# Redesigning a nanobody against a PRD domain-containing protein

The target was a PRD domain-containing protein from Bacillales.

Target sequence: MDKIELDERLALLQETEVITDKAVTVTVRTFERLARLLAKEDIVQGEMLFTHLSSAITRLERGEEIVGPSPEVLQQVKAAGYSDRTECEIAFIEQQYGNPLPDEEKNYLHLHYATVFQLNEGK

Starting nanobody, numbered sequentially along its chain: QVQLVESGGGLVQAGGSLRLSCVVSGSTFGVVVMGWYRQAPGKQRELVAAITAGGFPVYVDSVKGRFTISKDNAKKTVYLQMNSLKPEDTADYFCNLEFYGSEEPEVWGQGTQVTVSS

Modelled complex:
Amino acid sequence: MDKIELDERLALLQETEVITDKAVTVTVRTFERLARLLAKEDIVQGEMLFTHLSSAITRLERGEEIVGPSPEVLQQVKAAGYSDRTECEIAFIEQQYGNPLPDEEKNYLHLHYATVFQLNEGK
Amino acid sequence: QVQLVESGGGLVQAGGSLRLSCVVSGSTFGVVVMGWYRQAPGKQRELVAAITAGGFPVYVDSVKGRFTISKDNAKKTVYLQMNSLKPEDTADYFCNLEFYGSEEPEVWGQGTQVTVSS
């Protein structure tokens, strides 16, 4: 996913009120940070991460809750060595949003960020 | 209605290989994790390997370097390649899907038996 693809997807979701204006702003800023961090214009598997993130911010703004991922799988994903970096990205998202994220939402982000870091940091 | 059908189990000598398949029928919308679990007689079911929808694989320590999980999205199939099999790998192997946000977020297959002879 590159910036053009992201903007097109978010504009469609925003126009149909599937996501909020704030979800668009936070998601765009998060994409730009990650693209700089990875030194890439096209983030492999970025679509799943950023579609999920925009939905997560929208749920928070609408007071909606979710059930988190399986603890056994999450523990193995966190043990793969991306957990500290993912927490840095979550901290940035919380700053842009202006509020903490629930643990259930953070845990899904751990699944998505581990995937993205693995696929985009390869030589 | 989502259903999972495992295949590829059987009897194999220690040091041998098997490839398990899990075919998904129905919608995969909202799947976040696809996993393989196993259960030996008299024991609790345990995670073996899982793969995120985006393709990140994880393994428990006892199978690292011997087992490989993969998926084919076009065929809606999850694979477990099992190499260097040991008698302690003998179990029923179950496929599992986890769905985003559901109160009952998991679907299980019926299992396929793997027996590793010494």

All structures and effects on binding described here were predicted by computer, and none was measured in an experiment.

## Mutant 1: Gly55→Thr

The replacement Gly55→Thr, in the nanobody's CDR2, was predicted to weaken binding. Glycine had only grazed the target's Thr115, and threonine also brushed Gln45, Gln118 and Leu119 without settling against any of them. Such faint contacts may not have repaid the loss of glycine's backbone freedom. The starting design was kept.

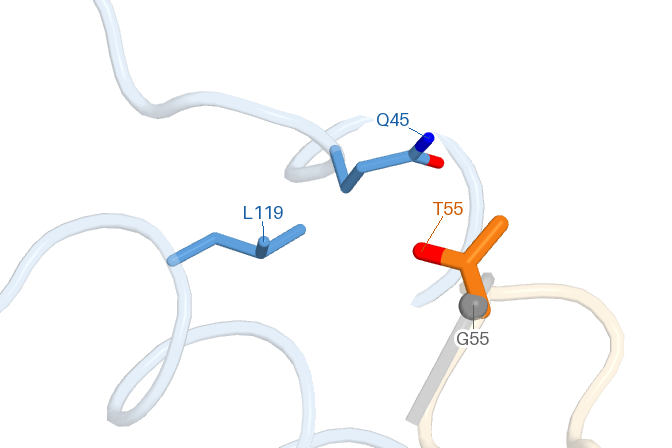
Gly55→Thr, with the old residue in gray, the new side chain in orange and the target's Gln45 and Leu119 in blue. In every panel, a dashed line is a polar contact in that particular model; the discussion ignores those that don't recur across predictions.

## Mutant 2: Thr52→Ile

Thr52→Ile, also in CDR2, was predicted to strengthen binding, and this mutant became the best design so far. Threonine had hydrogen-bonded to the target's Thr115. Isoleucine bonded to that residue through its backbone while resting its side chain on the target's Val77 and Leu111.

Next door, the binder's Ala53 left the target's Met48 for His112 and Thr115 and gained a backbone hydrogen bond to Gln45. Covering a hydrophobic patch on the target's helices probably outweighed the packing lost by the binder's Ala50 and Val58.

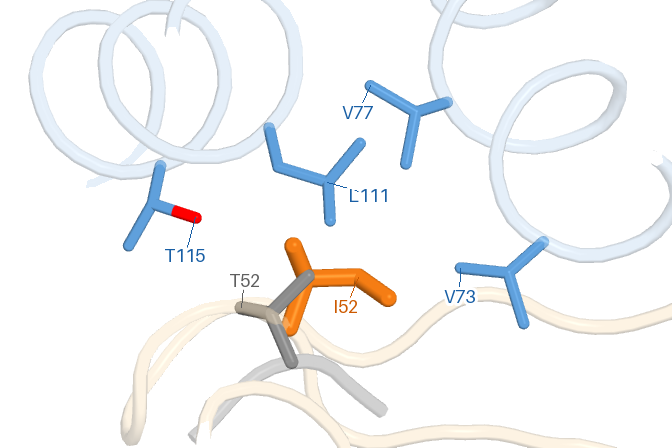
Thr52→Ile among the target's Val73, Val77, Leu111 and Thr115.

## Mutant 3: Gly54→Ser/Phe56→Leu

Together, the CDR2 replacements Gly54→Ser/Phe56→Leu were predicted to weaken binding greatly. Serine hydrogen-bonded to the target's Thr115, whereas glycine had skimmed Gln45 and Met48. Leucine kept phenylalanine's contacts with the target's Ala114, Thr115 and Gln118 but fell short of Ala80.

The binder's Ile52 and Ala53 also lost their backbone hydrogen bonds to the target, suggesting that the loop had shifted. The effects of the two replacements could not be separated, and neither was kept.

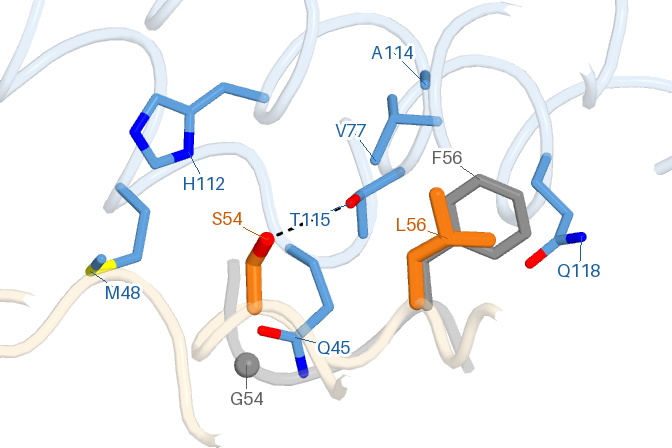
Gly54→Ser/Phe56→Leu with target residues including Gln45, Met48, Ala114, Thr115 and Gln118.

## Mutant 4: Glu98→Arg

Reversing a charge in CDR3 with Glu98→Arg weakened predicted binding. Glutamate had hydrogen-bonded to both the backbone and the side chain of Ser70, in a target loop. Arginine instead bonded to the backbone of the target's Gly68 and lay against Pro69. A compact hydrogen-bond acceptor seemed to suit this loop better than a long, flexible donor.

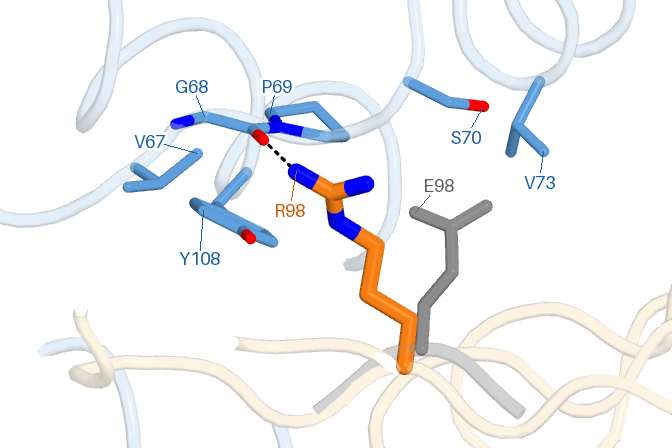
Glu98→Arg beside the target's Val67, Gly68, Pro69 and Ser70.

## Mutant 5: Gly54→Ala

Gly54→Ala added a single methyl group to CDR2 and was predicted to weaken binding sharply. Of glycine's faint contacts with the target's Gln45 and Met48, alanine retained only the first. The larger changes lay beside it: the binder's Ile52 and Ala53 lost their backbone hydrogen bonds to the target's Thr115 and Gln45, and Ala53 came away from the target's His112. Glycine may have allowed a loop shape that other residues adopt less easily.

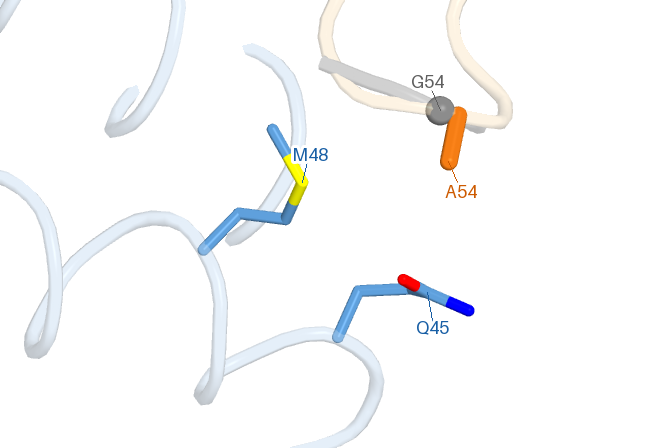
Gly54→Ala near the target's Gln45 and Met48.

## Mutant 6: Val33→His

In CDR1, Val33→His was predicted to weaken binding substantially. Histidine sat against the target's Val73, just as valine had, but the binder's Ile52 and Ala53 again lost their backbone hydrogen bonds. Added CDR2 contacts with the target's Val73 and Val77 did not compensate. The larger, polar ring probably fitted this hydrophobic spot poorly and displaced the neighboring loop.

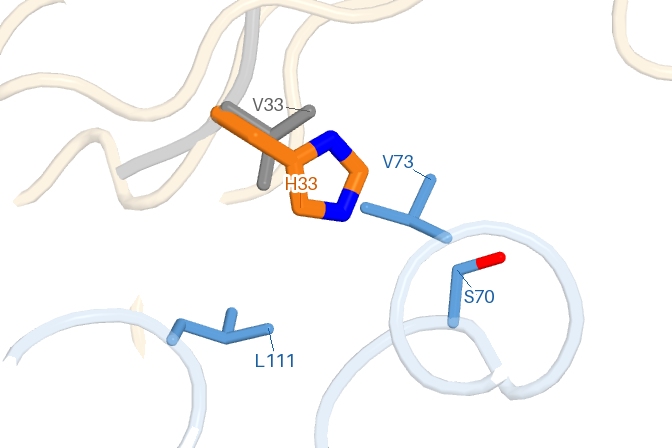
Val33→His with the target's Ser70, Val73 and Leu111.

## Mutant 7: Gly101→Leu

With Gly101→Leu in CDR3, predicted binding weakened. Glycine had lightly touched the target's Ile66, while leucine found no lasting partner, and the binder's Tyr100 lost its own contact with Ile66. The bulky side chain may have disturbed its neighbor without burying its own hydrophobic surface.

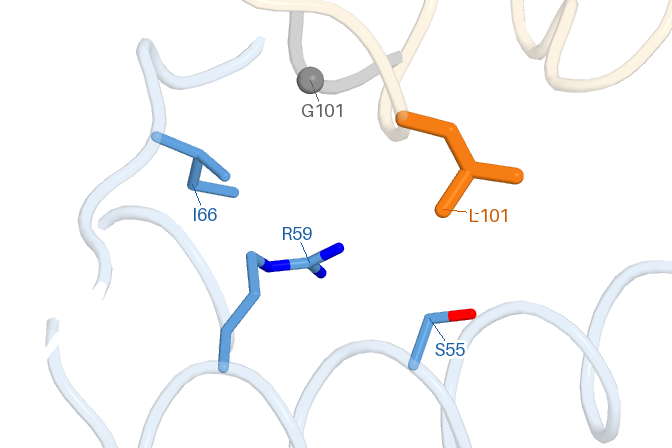
Gly101→Leu near the target's Ser55, Arg59 and Ile66.

## Mutant 8: Phe56→Met

The CDR2 replacement Phe56→Met was predicted to strengthen binding. Both side chains lay against the target's Ala114, Thr115 and Gln118, but methionine exchanged a contact with Ala80 for one with Val77. Its flexible, unbranched chain may have followed the helical surface better than a rigid ring, reaching the patch already touched by the binder's Ile52. The best design so far now carried Ile52 and Met56.

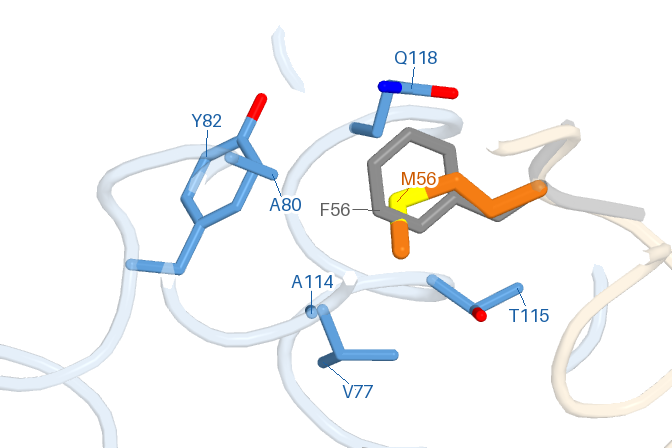
Phe56→Met among the target's Val77, Ala80, Tyr82, Ala114, Thr115 and Gln118.

## Mutant 9: Ile52→Glu

Placing a negative charge in CDR2 through Ile52→Glu was predicted to weaken binding severely. The mutant could not be placed reliably on the target, so there were no new contacts to interpret. Isoleucine had covered the target's Val77 and Leu111, and burying a carboxylate against those hydrophobic residues would likely have been costly.

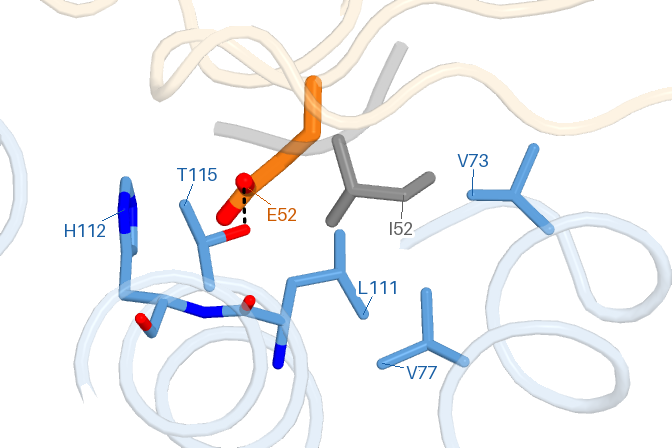
Ile52→Glu with the target's Val73, Val77, Leu111, His112 and Thr115.

## Mutant 10: Gly54→Lys

Gly54→Lys, in CDR2, was predicted to weaken binding. Lysine leaned on the target's Met48, which glycine had only brushed, and the binder's Ala53 gained a contact with Met48 too. These gains did not explain the result. As with alanine, giving up glycine may have strained the loop, although here the neighboring hydrogen bonds survived.

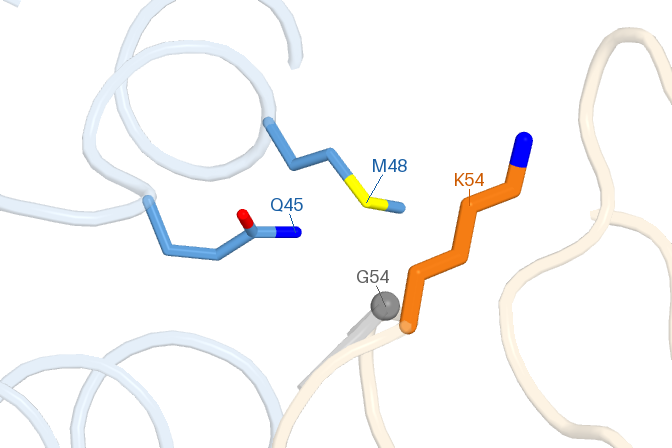
Gly54→Lys beside the target's Gln45 and Met48.

## Mutant 11: Thr28→Ile/Ser102→Gly

Changing CDR1 and CDR3 at once, Thr28→Ile/Ser102→Gly weakened predicted binding. Position 28 made no persistent contact before or after. Glycine at 102 kept serine's slight touch on the target's Val67 and added one on Tyr108, to which the binder's Gly101 now formed a backbone hydrogen bond. The contacts offered no clear cause, and neither replacement was tested alone.

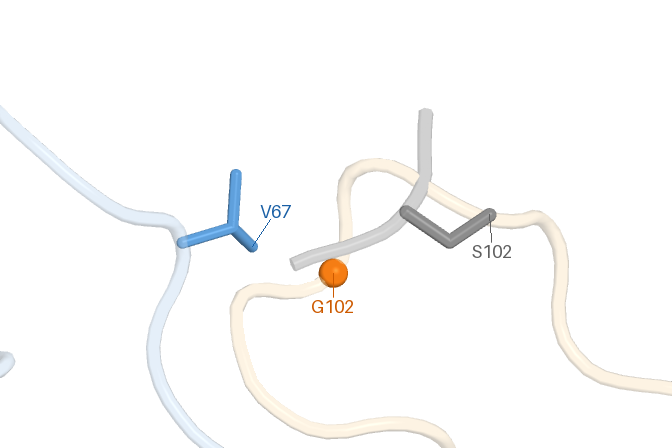
Ser102→Gly near the target's Val67, with the old binder laid onto the new pose.

## Mutant 12: Tyr59→Asp

At the end of CDR2, Tyr59→Asp was predicted to weaken binding. Both residues made only glancing contact with the target's Gln76, leaving the outcome unexplained by contacts. The aromatic ring may have supported the nanobody's own structure, or the added negative charge may have been unfavorable near an acidic target.

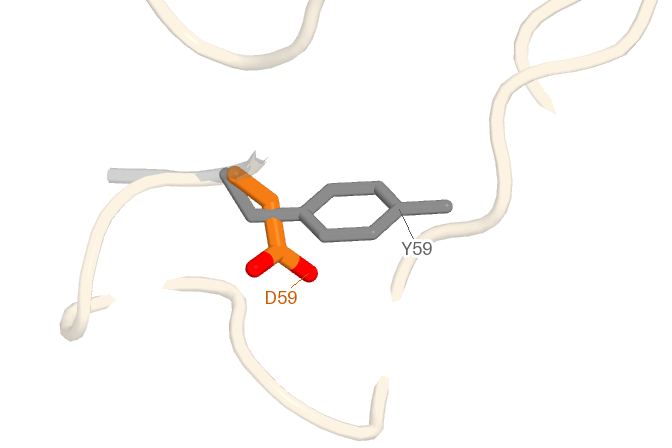
Tyr59→Asp, with no target residue close enough to be drawn.

## Mutant 13: Ala53→Tyr

Ala53→Tyr, in CDR2, was predicted to weaken binding by a wide margin. Alanine had nestled against the target's His112 and Thr115, its backbone bonded to Gln45. Tyrosine gave up all of this for contact with the target's Met48. The binder's Ile52 also lost its hydrogen bond, and its Met56 slipped off the target's Val77. The ring was probably too large for the space that alanine had occupied.

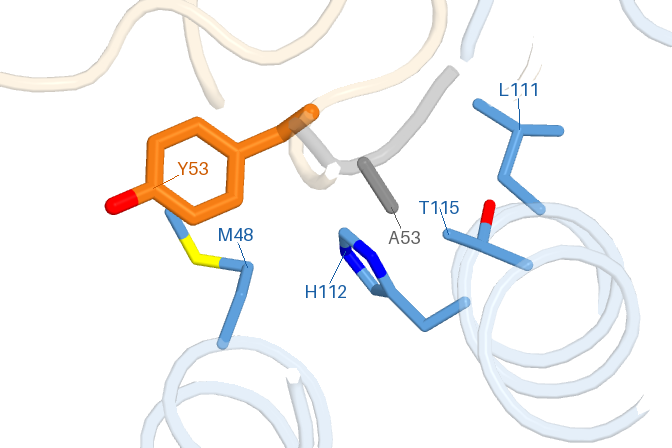
Ala53→Tyr among the target's Met48, Leu111, His112 and Thr115.

## Mutant 14: Ile52→Met

Exchanging one hydrophobic CDR2 residue for another, Ile52→Met was predicted to weaken binding. Methionine still reached the target's Val77 and Leu111 but lacked the backbone bond to Thr115. The binder's Ala53 moved from the target's Gln45, His112 and Thr115 back to Met48, much as in the starting design. Hydrophobicity alone seemed insufficient, and isoleucine's branched shape may have helped to seat the loop.

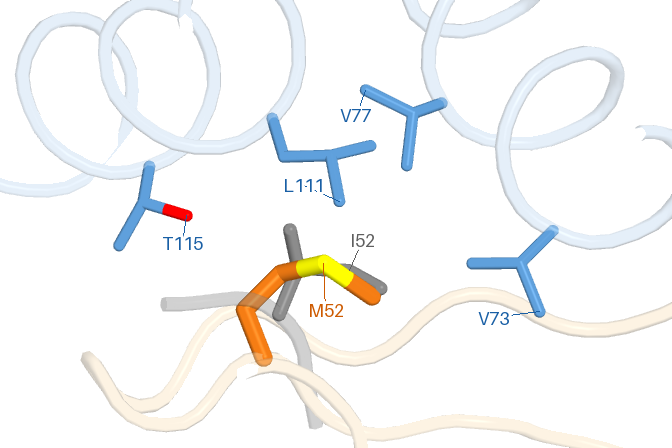
Ile52→Met with the target's Val73, Val77, Leu111 and Thr115.

## Mutant 15: Gly101→Ser

Gly101→Ser, in CDR3, left predicted binding essentially unchanged. In the best design so far, glycine's backbone hydrogen-bonded to the target's Arg59, whereas serine's paired with the backbone of Val67. The binder's Tyr100 also gained hydrogen bonds to the target's His52 and His112. New polar contacts must displace water, which may explain why they brought no net benefit. Glycine was retained.

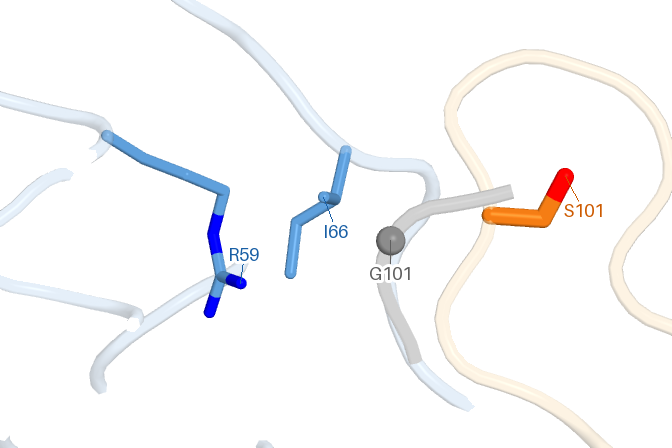
Gly101→Ser beside the target's Arg59 and Ile66.

## Mutant 16: Gly55→Lys/Phe99→Leu

The pair Gly55→Lys/Phe99→Leu, in CDR2 and CDR3, was predicted to strengthen binding. Glycine had skimmed the target's Thr115 and Leu119, while lysine lay against Gln45 and Leu119, perhaps because its long chain reached where threonine could not. Position 99 only grazed the target's Tyr108 with either side chain.

The binder's Ala53 traded the target's His112 for Met48, and its neighbor Ile52 lost the backbone bond to Thr115, so that bond was evidently dispensable here. Lysine made the more visible change, but neither replacement could be credited alone. Both joined the best design so far.

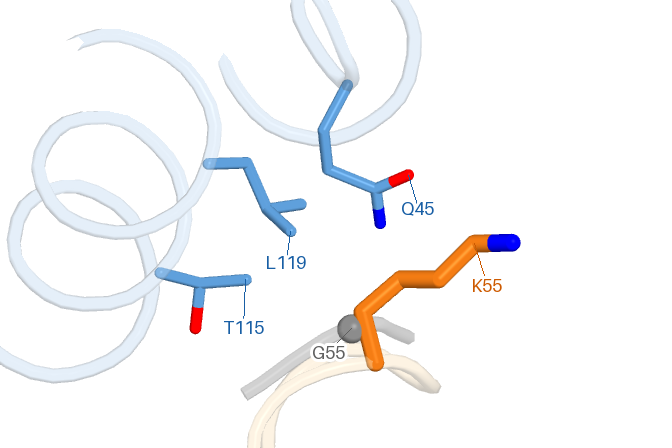
Gly55→Lys with the target's Gln45, Thr115 and Leu119.

## Mutant 17: Tyr59→Trp/Tyr100→Thr

Tyr59→Trp/Tyr100→Thr, also spanning CDR2 and CDR3, was predicted to weaken binding. Position 59 remained in faint contact with the target's Gln76. Tyrosine at 100 had spread across the target's His52, Ala56, Arg59, Ile66, Glu105 and Tyr108, hydrogen-bonding to Glu105, whereas threonine reached only His52 and Tyr108. The binder's Met56 also left the target's Val77. Losing the broad ring at 100 was a plausible cause, though tryptophan may have contributed.

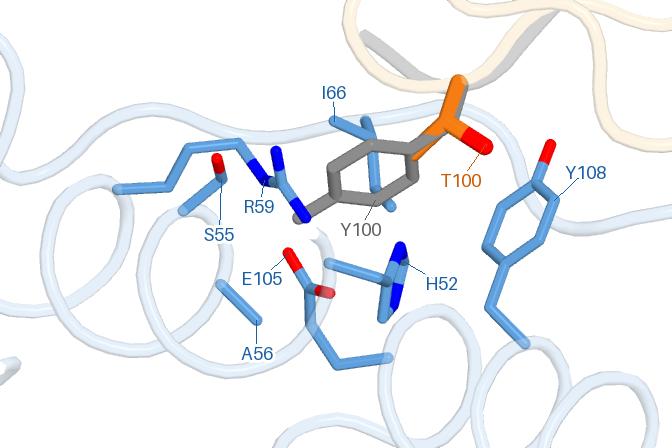
Tyr100→Thr among target residues including His52, Arg59, Ile66, Glu105 and Tyr108.

## Mutant 18: Tyr59→Phe

Removing a hydroxyl from CDR2 with Tyr59→Phe made no appreciable difference to predicted binding. Phenylalanine brushed the target's Gln76 as tyrosine had. Set beside the aspartate mutant, this suggested that an uncharged ring mattered more than the hydroxyl. Tyrosine stayed in place.

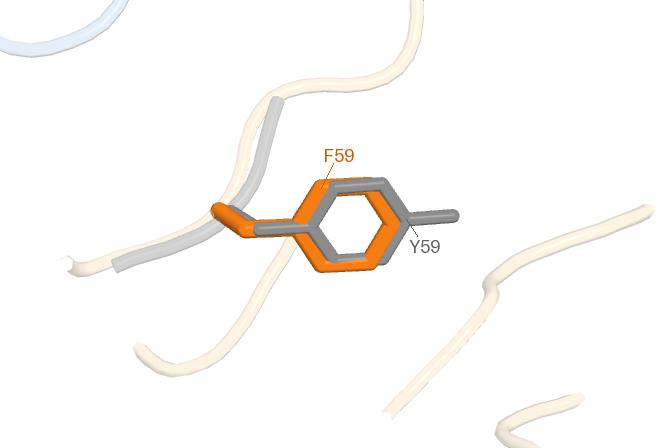
Tyr59→Phe, with no target residue near enough to appear.

## The final design and what the target favored

The best design overall was mutant 16, carrying Thr52→Ile/Gly55→Lys/Phe56→Met/Phe99→Leu. These replacements were predicted to strengthen binding greatly over the starting nanobody, and the interface was modelled with confidence.

Final sequence: QVQLVESGGGLVQAGGSLRLSCVVSGSTFGVVVMGWYRQAPGKQRELVAAIIAGKMPVYVDSVKGRFTISKDNAKKTVYLQMNSLKPEDTADYFCNLELYGSEEPEVWGQGTQVTVSS

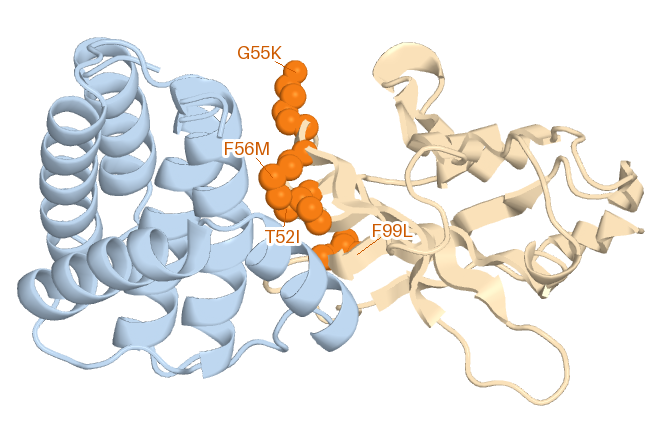
The whole final complex, with the target in pale blue, the binder in pale orange and the side chains that differ from the start as orange spheres.

The predictions favored a CDR2 that laid well-shaped hydrophobic side chains on the target's helices: branched Ile52 on the target's Val77 and Leu111, and flexible Met56 on its Val77, Ala114, Thr115 and Gln118. Between them, they preferred a small alanine at 53 and glycine at 54. Lys55, reaching the target's Gln45 and Leu119, was favored in combination with the binder's Leu99.

Elsewhere, they favored keeping the binder's compact Val33 on the target's Val73 and its Glu98 as a hydrogen-bond acceptor for the target's Ser70. The broad aromatic ring of the binder's Tyr100 also appeared worth preserving, although it was replaced only as part of a pair.

By the same predictions, the changes to avoid in the binder were a negative charge at 52 or 59, a large ring at 33 or 53, a side chain at 54, threonine at 55, arginine at 98 and hydrophobic bulk at 101.